# Editing an antibody Fv against a WXG100 family type VII secretion target from Eubacteriales

Target sequence: MAEEKELYVVSAQLQALSEKLEGMQRTAAGCCDMLDQKAAELENFFAGRGGAALQKHFRRETECCREEMEGLHDYAERLQKIAAEYEAAEKENRNGAEGT

Starting Fv, with heavy chain (HC) and light chain (LC) each numbered sequentially: VH: DVQLQESGPSLVKPSQTLSLTCSVTGDVISDAAWSWIRKFPGNRLEYMGYVNSNGYTYYNPSLKSRISITRDTSKNQYYLDLNSVTTEDTATYYCANFFLNYWGQGTLVTVSA VL: DIVLTQSPATLSVTPGNSVSLSCRASQSIKSHVHWYQQKSHESPRLLIKYADILASGIPSRFSGSGSGTDFTLSINSVETEDFGMYFCQQSSRDPLTFGGGTKLEIK

Predicted starting complex, target first:
Amino acid sequence: MAEEKELYVVSAQLQALSEKLEGMQRTAAGCCDMLDQKAAELENFFAGRGGAALQKHFRRETECCREEMEGLHDYAERLQKIAAEYEAAEKENRNGAEGT
Amino acid sequence: DVQLQESGPSLVKPSQTLSLTCSVTGDVISDAAWSWIRKFPGNRLEYMGYVNSNGYTYYNPSLKSRISITRDTSKNQYYLDLNSVTTEDTATYYCANFFLNYWGQGTLVTVSA
Amino acid sequence: DIVLTQSPATLSVTPGNSVSLSCRASQSIKSHVHWYQQKSHESPRLLIKYADILASGIPSRFSGSGSGTDFTLSINSVETEDFGMYFCQQSSRDPLTFGGGTKLEIK
Repeated sequence: MAEEKELYVVSAQLQALSEKLEGMQRTAAGCCDMLDQKAAELENFFAGRGGAALQKHFRRETECCREEMEGLHDYAERLQKIAAEYEAAEKENRNGAEGT
Repeated sequence: DVQLQESGPSLVKPSQTLSLTCSVTGDVISDAAWSWIRKFPGNRLEYMGYVNSNGYTYYNPSLKSRISITRDTSKNQYYLDLNSVTTEDTATYYCANFFLNYWGQGTLVTVSA
Repeated sequence: DIVLTQSPATLSVTPGNSVSLSCRASQSIKSHVHWYQQKSHESPRLLIKYADILASGIPSRFSGSGSGTDFTLSINSVETEDFGMYFCQQSSRDPLTFGGGTKLEIK
């Protein structure tokens, strides 16, 4: 009973952390998309090498940021799978108690 | 338990603004992010955008100049405004949480003259 | 945008039989795919998250598999309440996108 409740609480906490990481990742990715869009708009207003150089700088920075955000996706998915393992362990404990 | 409920007009004329309200119970809207989705005739679903806990908004580029998502934390409500509608905006509109695991019942909005 | 292509568009099945529904992504989404059921006049219901994790309260006859671009929703021993529309949805990149759906109907 106490062990079963602890496994459920751990699973719920892992799911909550996973969701927080996904939220952070989506917001950061959205900011990167907005920067790319604004850089493209600036290039349209400032024709020539200056506008192209600025857009290249922003794309380089947003590309780096997106690569780092992929790690948050991976962590969030991993936390969900670990949470599922804790829920499976809770179910196995319940079945064992009933079956025995 | 989080519950979401859409409300607003079921009929809107072309060129007007479609305005919908989502009322949320069982959670505080300032603590989370909230989405709008629509389903066209023919079963095509389109993600429209979200507003997050800091008030940051994301809009699908397909709607970028026409859509606004706002919130009123004192009423625990968030809103969709879609400007300059056409008959192609006829759809069932859903509010949902950020992760799309809690959905409202949906409200059909028809755009016709 | 990431395009999700579901097949078949319609799947007729006799209750008690098993089925598999396909979702194919236009680019790798790793395991960031989720499956929804929608019955007539209802809102979508989450079935599977992250390709293969069963959502809370969903019967164990539902399962998911796949990674990268090819994903499958499996229903073992279809029951009469299972008929309706099934959608896949990706969360790898905004805008979030949905497949065109598979209609599961009685044969």

All structures and binding effects described here were computed, not measured.

## Contacts along the target's helices

Step 1 was HC N52Q + HC F98Q + LC Y50V. HC Asn52 had grazed target Thr27, and HC Phe98 had rested on Gly23 and Arg26. LC Tyr50 had hydrogen-bonded to Glu22 and packed against Glu77 and Gln80. Predicted binding went down. No reliable pose emerged, though removing both aromatic rings may have cost packing.

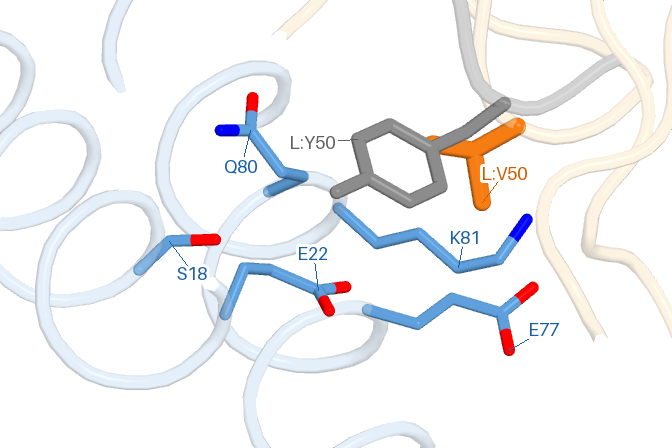
LC Y50V near target Glu22, Glu77 and Gln80, with the old side chain gray, the new one orange and target residues blue. In every panel, a dashed line is a polar contact in that particular model; some don't hold up in repeat predictions, and the text doesn't count them.

Step 2 tried HC N101R + LC L96W. HC Asn101 had no stable contact, while LC Leu96 lay against target Arg26. Modelled engagement waned. HC Arg101 hydrogen-bonded to target Gln15 and LC Trp96 still met Arg26, so the contacts did not explain the decline.

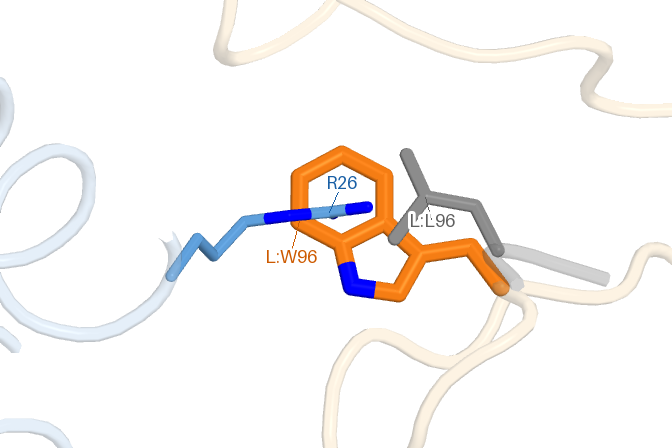
LC L96W beside target Arg26.

Step 3 evaluated LC S31Y + LC Y50F, removing the hydroxyls that had bonded to target Glu77 and Glu22, respectively. This variant was predicted to bind far more weakly than the parent sequence. Its placement was uncertain, but lost hydrogen bonds or crowding at LC 31 could have been responsible.

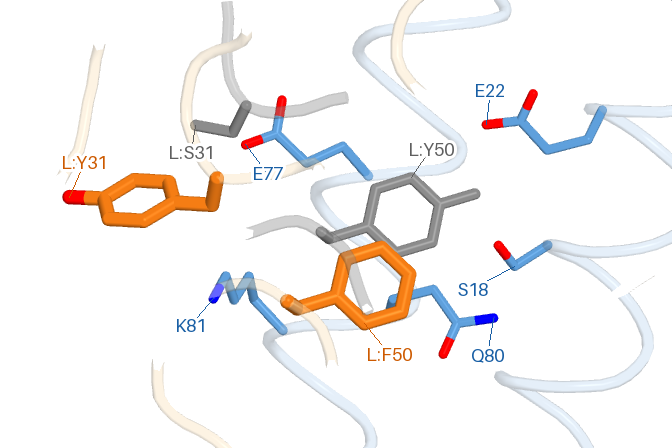
LC S31Y + LC Y50F near target Glu22, Glu77 and Gln80.

Step 4 was HC F99N + LC D94N. HC Phe99 had packed on target Glu19, and LC Asp94 had formed a salt bridge with Arg26. Computed binding fell, and the complex could not be modelled with confidence. Asparagine offers neither the ring's surface nor aspartate's charge, and either loss might have mattered.

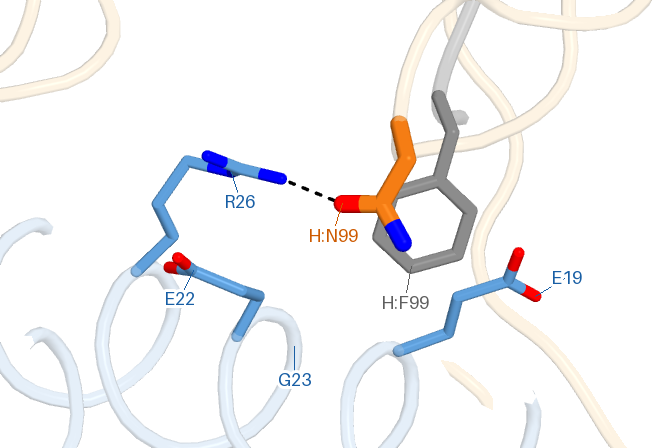
HC F99N near target Glu19, Glu22 and Arg26.

## CDR-H3 and its neighbours

Step 5 tried HC F98L + HC F99L, replacing the rings that lay on target Gly23 and Arg26, and on Glu19. Predicted engagement intensified, and this became the parent sequence. HC Leu98 kept the Arg26 contact, while HC Leu99 covered both Glu19 and Glu22. Elsewhere, HC Asn52 bonded to target Thr27 and LC His32 reached Asp74 and Glu77, although LC Ser92 lost its backbone bond to His73. Smaller, still hydrophobic side chains perhaps let the Fv settle better against the helices.

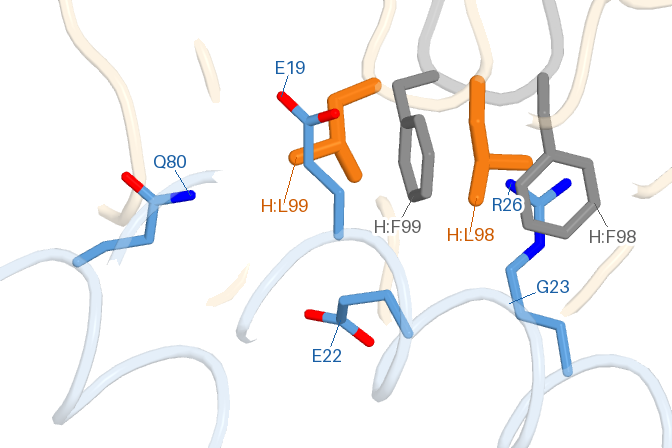
HC F98L + HC F99L near target Glu19, Glu22, Gly23 and Arg26.

Step 6 evaluated HC L98D + LC S91Y. HC Leu98 had packed on target Arg26, and the LC Ser91 backbone had bonded to His73. The variant was expected to bind more weakly than the parent sequence. LC Tyr91 kept its bond and added packing on His73, but HC Asp98 only brushed the target, and LC Lys30 lost its salt bridge to Glu70. A short acid probably replaced leucine's nonpolar surface poorly.

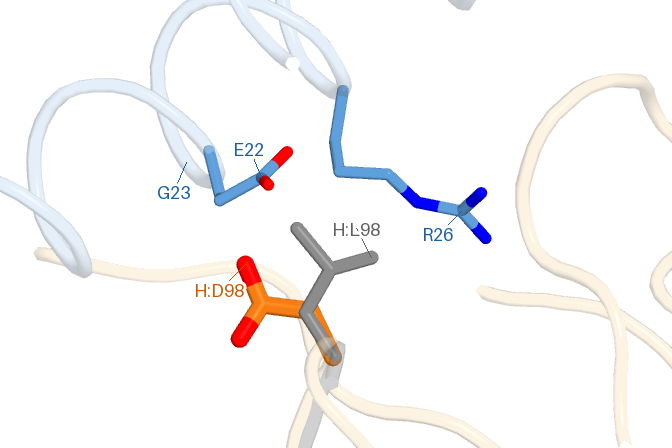
HC L98D near target Glu22, Gly23 and Arg26, with the old binder superimposed on the new pose.

Step 7 was HC L98E + LC K49Y + LC D52E. The old residues had, respectively, packed on target Arg26, hydrogen-bonded to Gln80 and paired with Lys81. Predicted binding dropped sharply, with no trustworthy structure to inspect. An acid at HC 98 may have been repelled by target Glu19 and Glu22, but the LC edits could also have contributed.

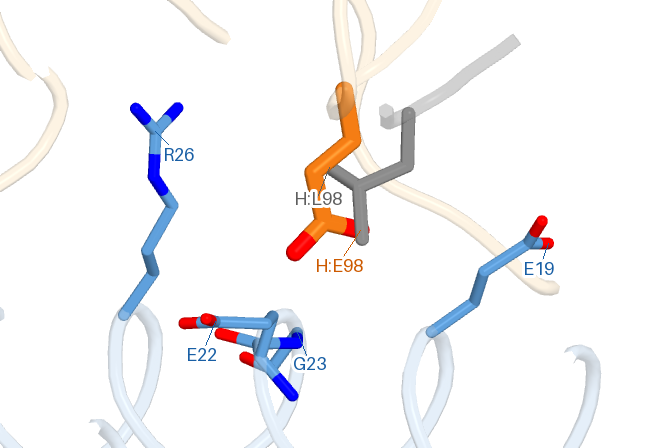
HC L98E near target Glu19, Glu22 and Arg26.

Step 8 tried HC Y50N + HC L98F, changing two residues that leaned on target Arg26. Modelled engagement weakened. HC Asn50 hydrogen-bonded to Arg26 and HC Phe98 spanned Glu22, Gly23 and Arg26, while LC His32 left Glu77. The new bond may not have repaid the lost tyrosine packing, or the returning ring may have undone some of step 5's fit.

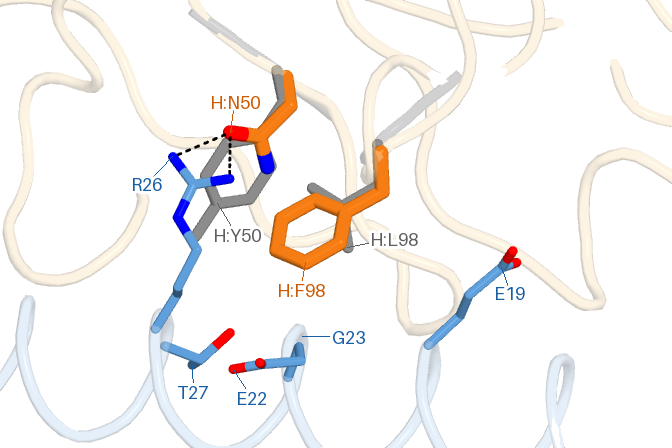
HC Y50N + HC L98F near target Glu22, Gly23, Arg26 and Thr27.

Step 9 evaluated HC D31K + HC Y56K. HC Asp31 had a backbone hydrogen bond with target Lys20, and HC Tyr56 covered Thr27. Binding was predicted to be much weaker. HC Lys31 held no lasting contact, HC Lys56 hardly reached Thr27, and LC His32 lost target Asp74 and Glu77. Repulsion from target Lys20 and loss of the flat ring were both plausible causes.

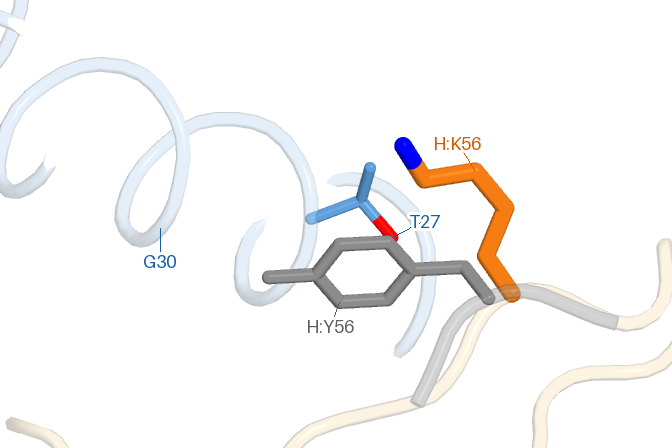
HC Y56K near target Thr27 and Gly30.

Step 10 was HC N97D + HC N101Y. HC Asn97 had skimmed target Glu19, and HC Asn101 had no regular partner. Predicted binding stayed about level, so the parent sequence was kept. HC Tyr101 packed on Glu19, but HC Asp97 made no steady contact and LC His32 left Glu77. Gains and losses may have cancelled.

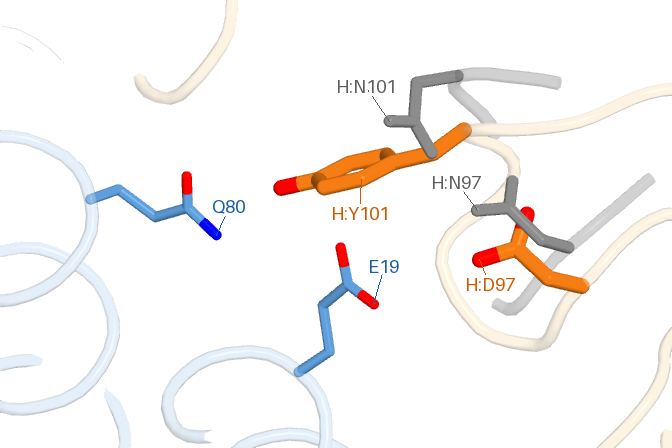
HC N97D + HC N101Y near target Glu19 and Gln80.

## CDR-L1, CDR-H2 and the interface rim

Step 11 tried HC A33D + HC N52T + LC H32R. HC Ala33 had no stable contact, and HC Asn52 had bonded to target Thr27. LC His32 had bonded to Asp74 and packed on His73 and Glu77. Computed engagement strengthened, and all three edits were carried forward. LC Arg32 formed salt bridges with Glu70 and Asp74 while staying on His73. HC Thr52 kept the Thr27 bond, and HC Asp33 only grazed Glu19 and Gly23. A long cation facing this acidic patch was the likeliest explanation, though it was not tested alone.

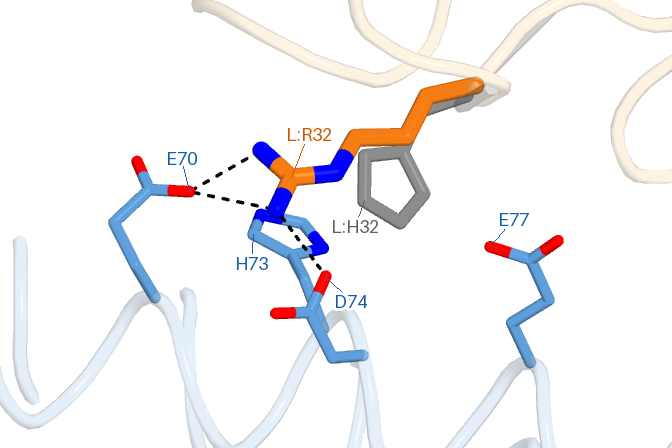
LC H32R near target Glu70, His73, Asp74 and Glu77.

Step 12 evaluated LC R32Y + LC Y50H + LC L96V. LC Arg32 had bridged target Glu70 and Asp74, LC Tyr50 had engaged Glu22, Glu77 and Gln80, and LC Leu96 had just reached Arg26. The variant was predicted to bind far more weakly than the parent sequence. LC Tyr32 traded the salt bridges for a hydrogen bond to Glu70. LC His50 packed on Glu22 and His73 without tyrosine's hydrogen bond, and LC Val96 remained marginal. The lost polar contacts probably mattered most.

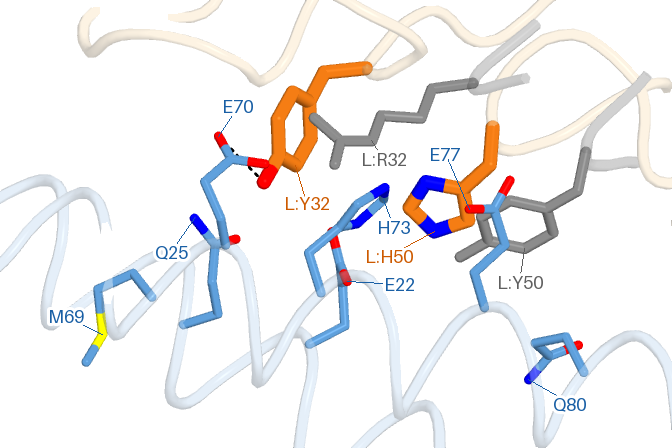
LC R32Y + LC Y50H near target Glu22, Glu70, His73 and Glu77.

Step 13 was HC N54D + LC S56N. HC Asn54 had brushed target Thr27, and LC Ser56 had hydrogen-bonded to Glu87. Predicted binding held roughly steady, and the edits were dropped. HC Asp54 still only brushed Thr27, while LC Asn56 lightly touched Gln15 and Glu87, suggesting that the serine's bond contributed little.

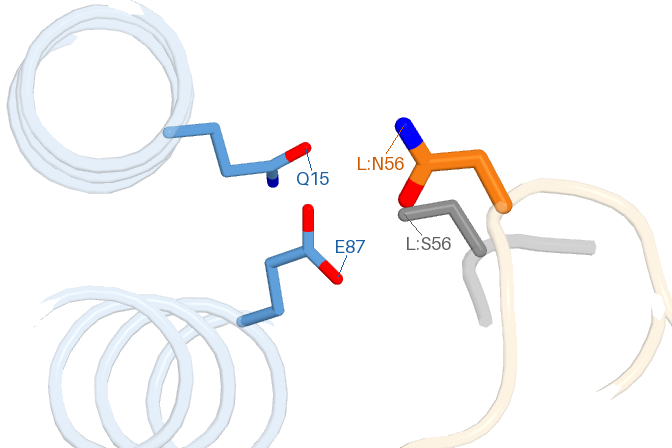
LC S56N near target Gln15 and Glu87.

Step 14 tried HC S30P + HC T52N. HC Ser30 had no consistent contact, and HC Thr52 had bonded to target Thr27. Modelled engagement increased, giving a new parent sequence. HC Pro30 also lacked steady contact, and the restored HC Asn52 only skimmed Thr27. However, HC Tyr47 and HC Tyr50 gained hydrogen bonds to target Arg26 and Thr27, respectively, and HC Leu98 shifted from Arg26 to Glu19. The benefit seemed indirect, possibly from proline stiffening CDR-H1.

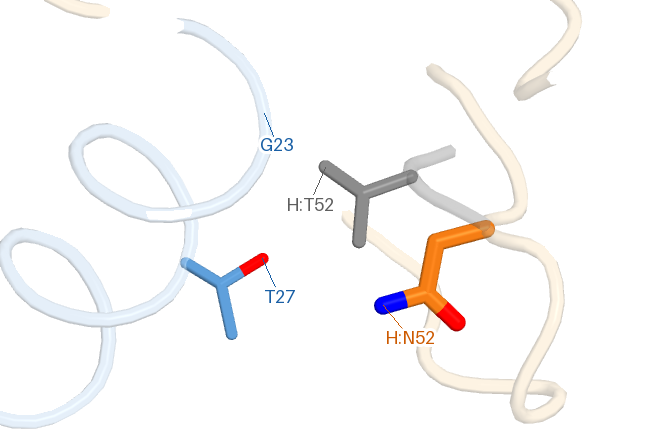
HC T52N near target Gly23 and Thr27.

Step 15 evaluated HC L98F + LC R32H, restoring two starting residues. HC Leu98 had held target Glu19 through packing and a backbone bond, and LC Arg32 had paired with Glu70 and Asp74. Expected binding was far weaker. HC Phe98 lay on Glu22, Gly23 and Arg26, and LC His32 packed on His73 and Glu77 without salt bridges. HC Leu99 also lost target Glu22. This fitted the readings of steps 5 and 11 without separating the two edits.

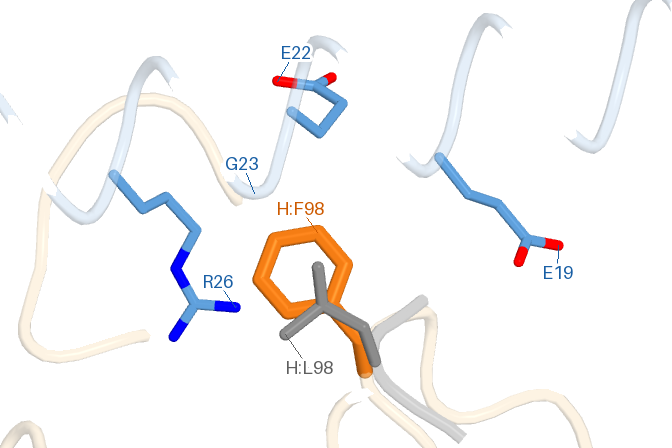
HC L98F near target Glu19, Glu22, Gly23 and Arg26.

## The whole interface

The best design came from step 14 and carried HC S30P + HC A33D + HC F98L + HC F99L + LC H32R. It was predicted to bind far better than the starting Fv, with moderate confidence in the modelled interface.

Final sequence: VH: DVQLQESGPSLVKPSQTLSLTCSVTGDVIPDADWSWIRKFPGNRLEYMGYVNSNGYTYYNPSLKSRISITRDTSKNQYYLDLNSVTTEDTATYYCANLLLNYWGQGTLVTVSA VL: DIVLTQSPATLSVTPGNSVSLSCRASQSIKSRVHWYQQKSHESPRLLIKYADILASGIPSRFSGSGSGTDFTLSINSVETEDFGMYFCQQSSRDPLTFGGGTKLEIK

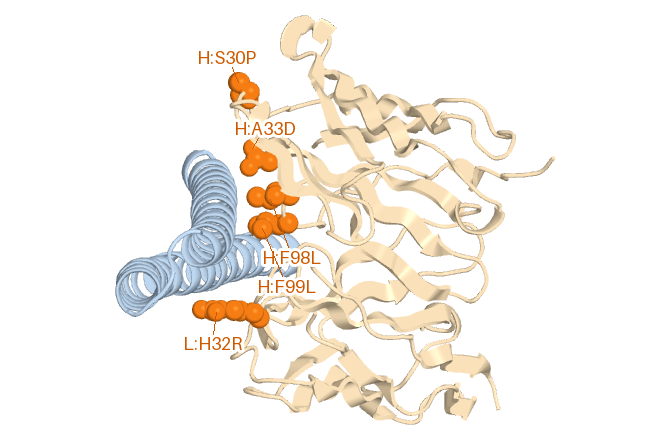
The final complex, with the target pale blue, the binder pale orange and side chains that differ from the start as orange spheres.

Because edits always came in groups, single-position preferences remained inferences. The predictions favored positive side chains at LC 30 and LC 32 facing target Glu70 and Asp74, and leucines at HC 98 and HC 99 against the Glu19 and Glu22 region. They favored keeping LC Tyr50, whose ring and hydroxyl together engaged target Glu22, Glu77 and Gln80. Target Arg26 and Thr27 were held by HC Tyr47, Tyr50 and Tyr56, with LC Asp94 supplying a countercharge and LC Leu96 packing on Arg26.

The predictions disfavored variants with polar or acidic residues at HC 98, a return to phenylalanine there, lysines at HC 31 and HC 56, or replacements for LC Tyr50 or LC Arg32. An added hydrogen bond or a larger ring did not reliably improve predicted binding.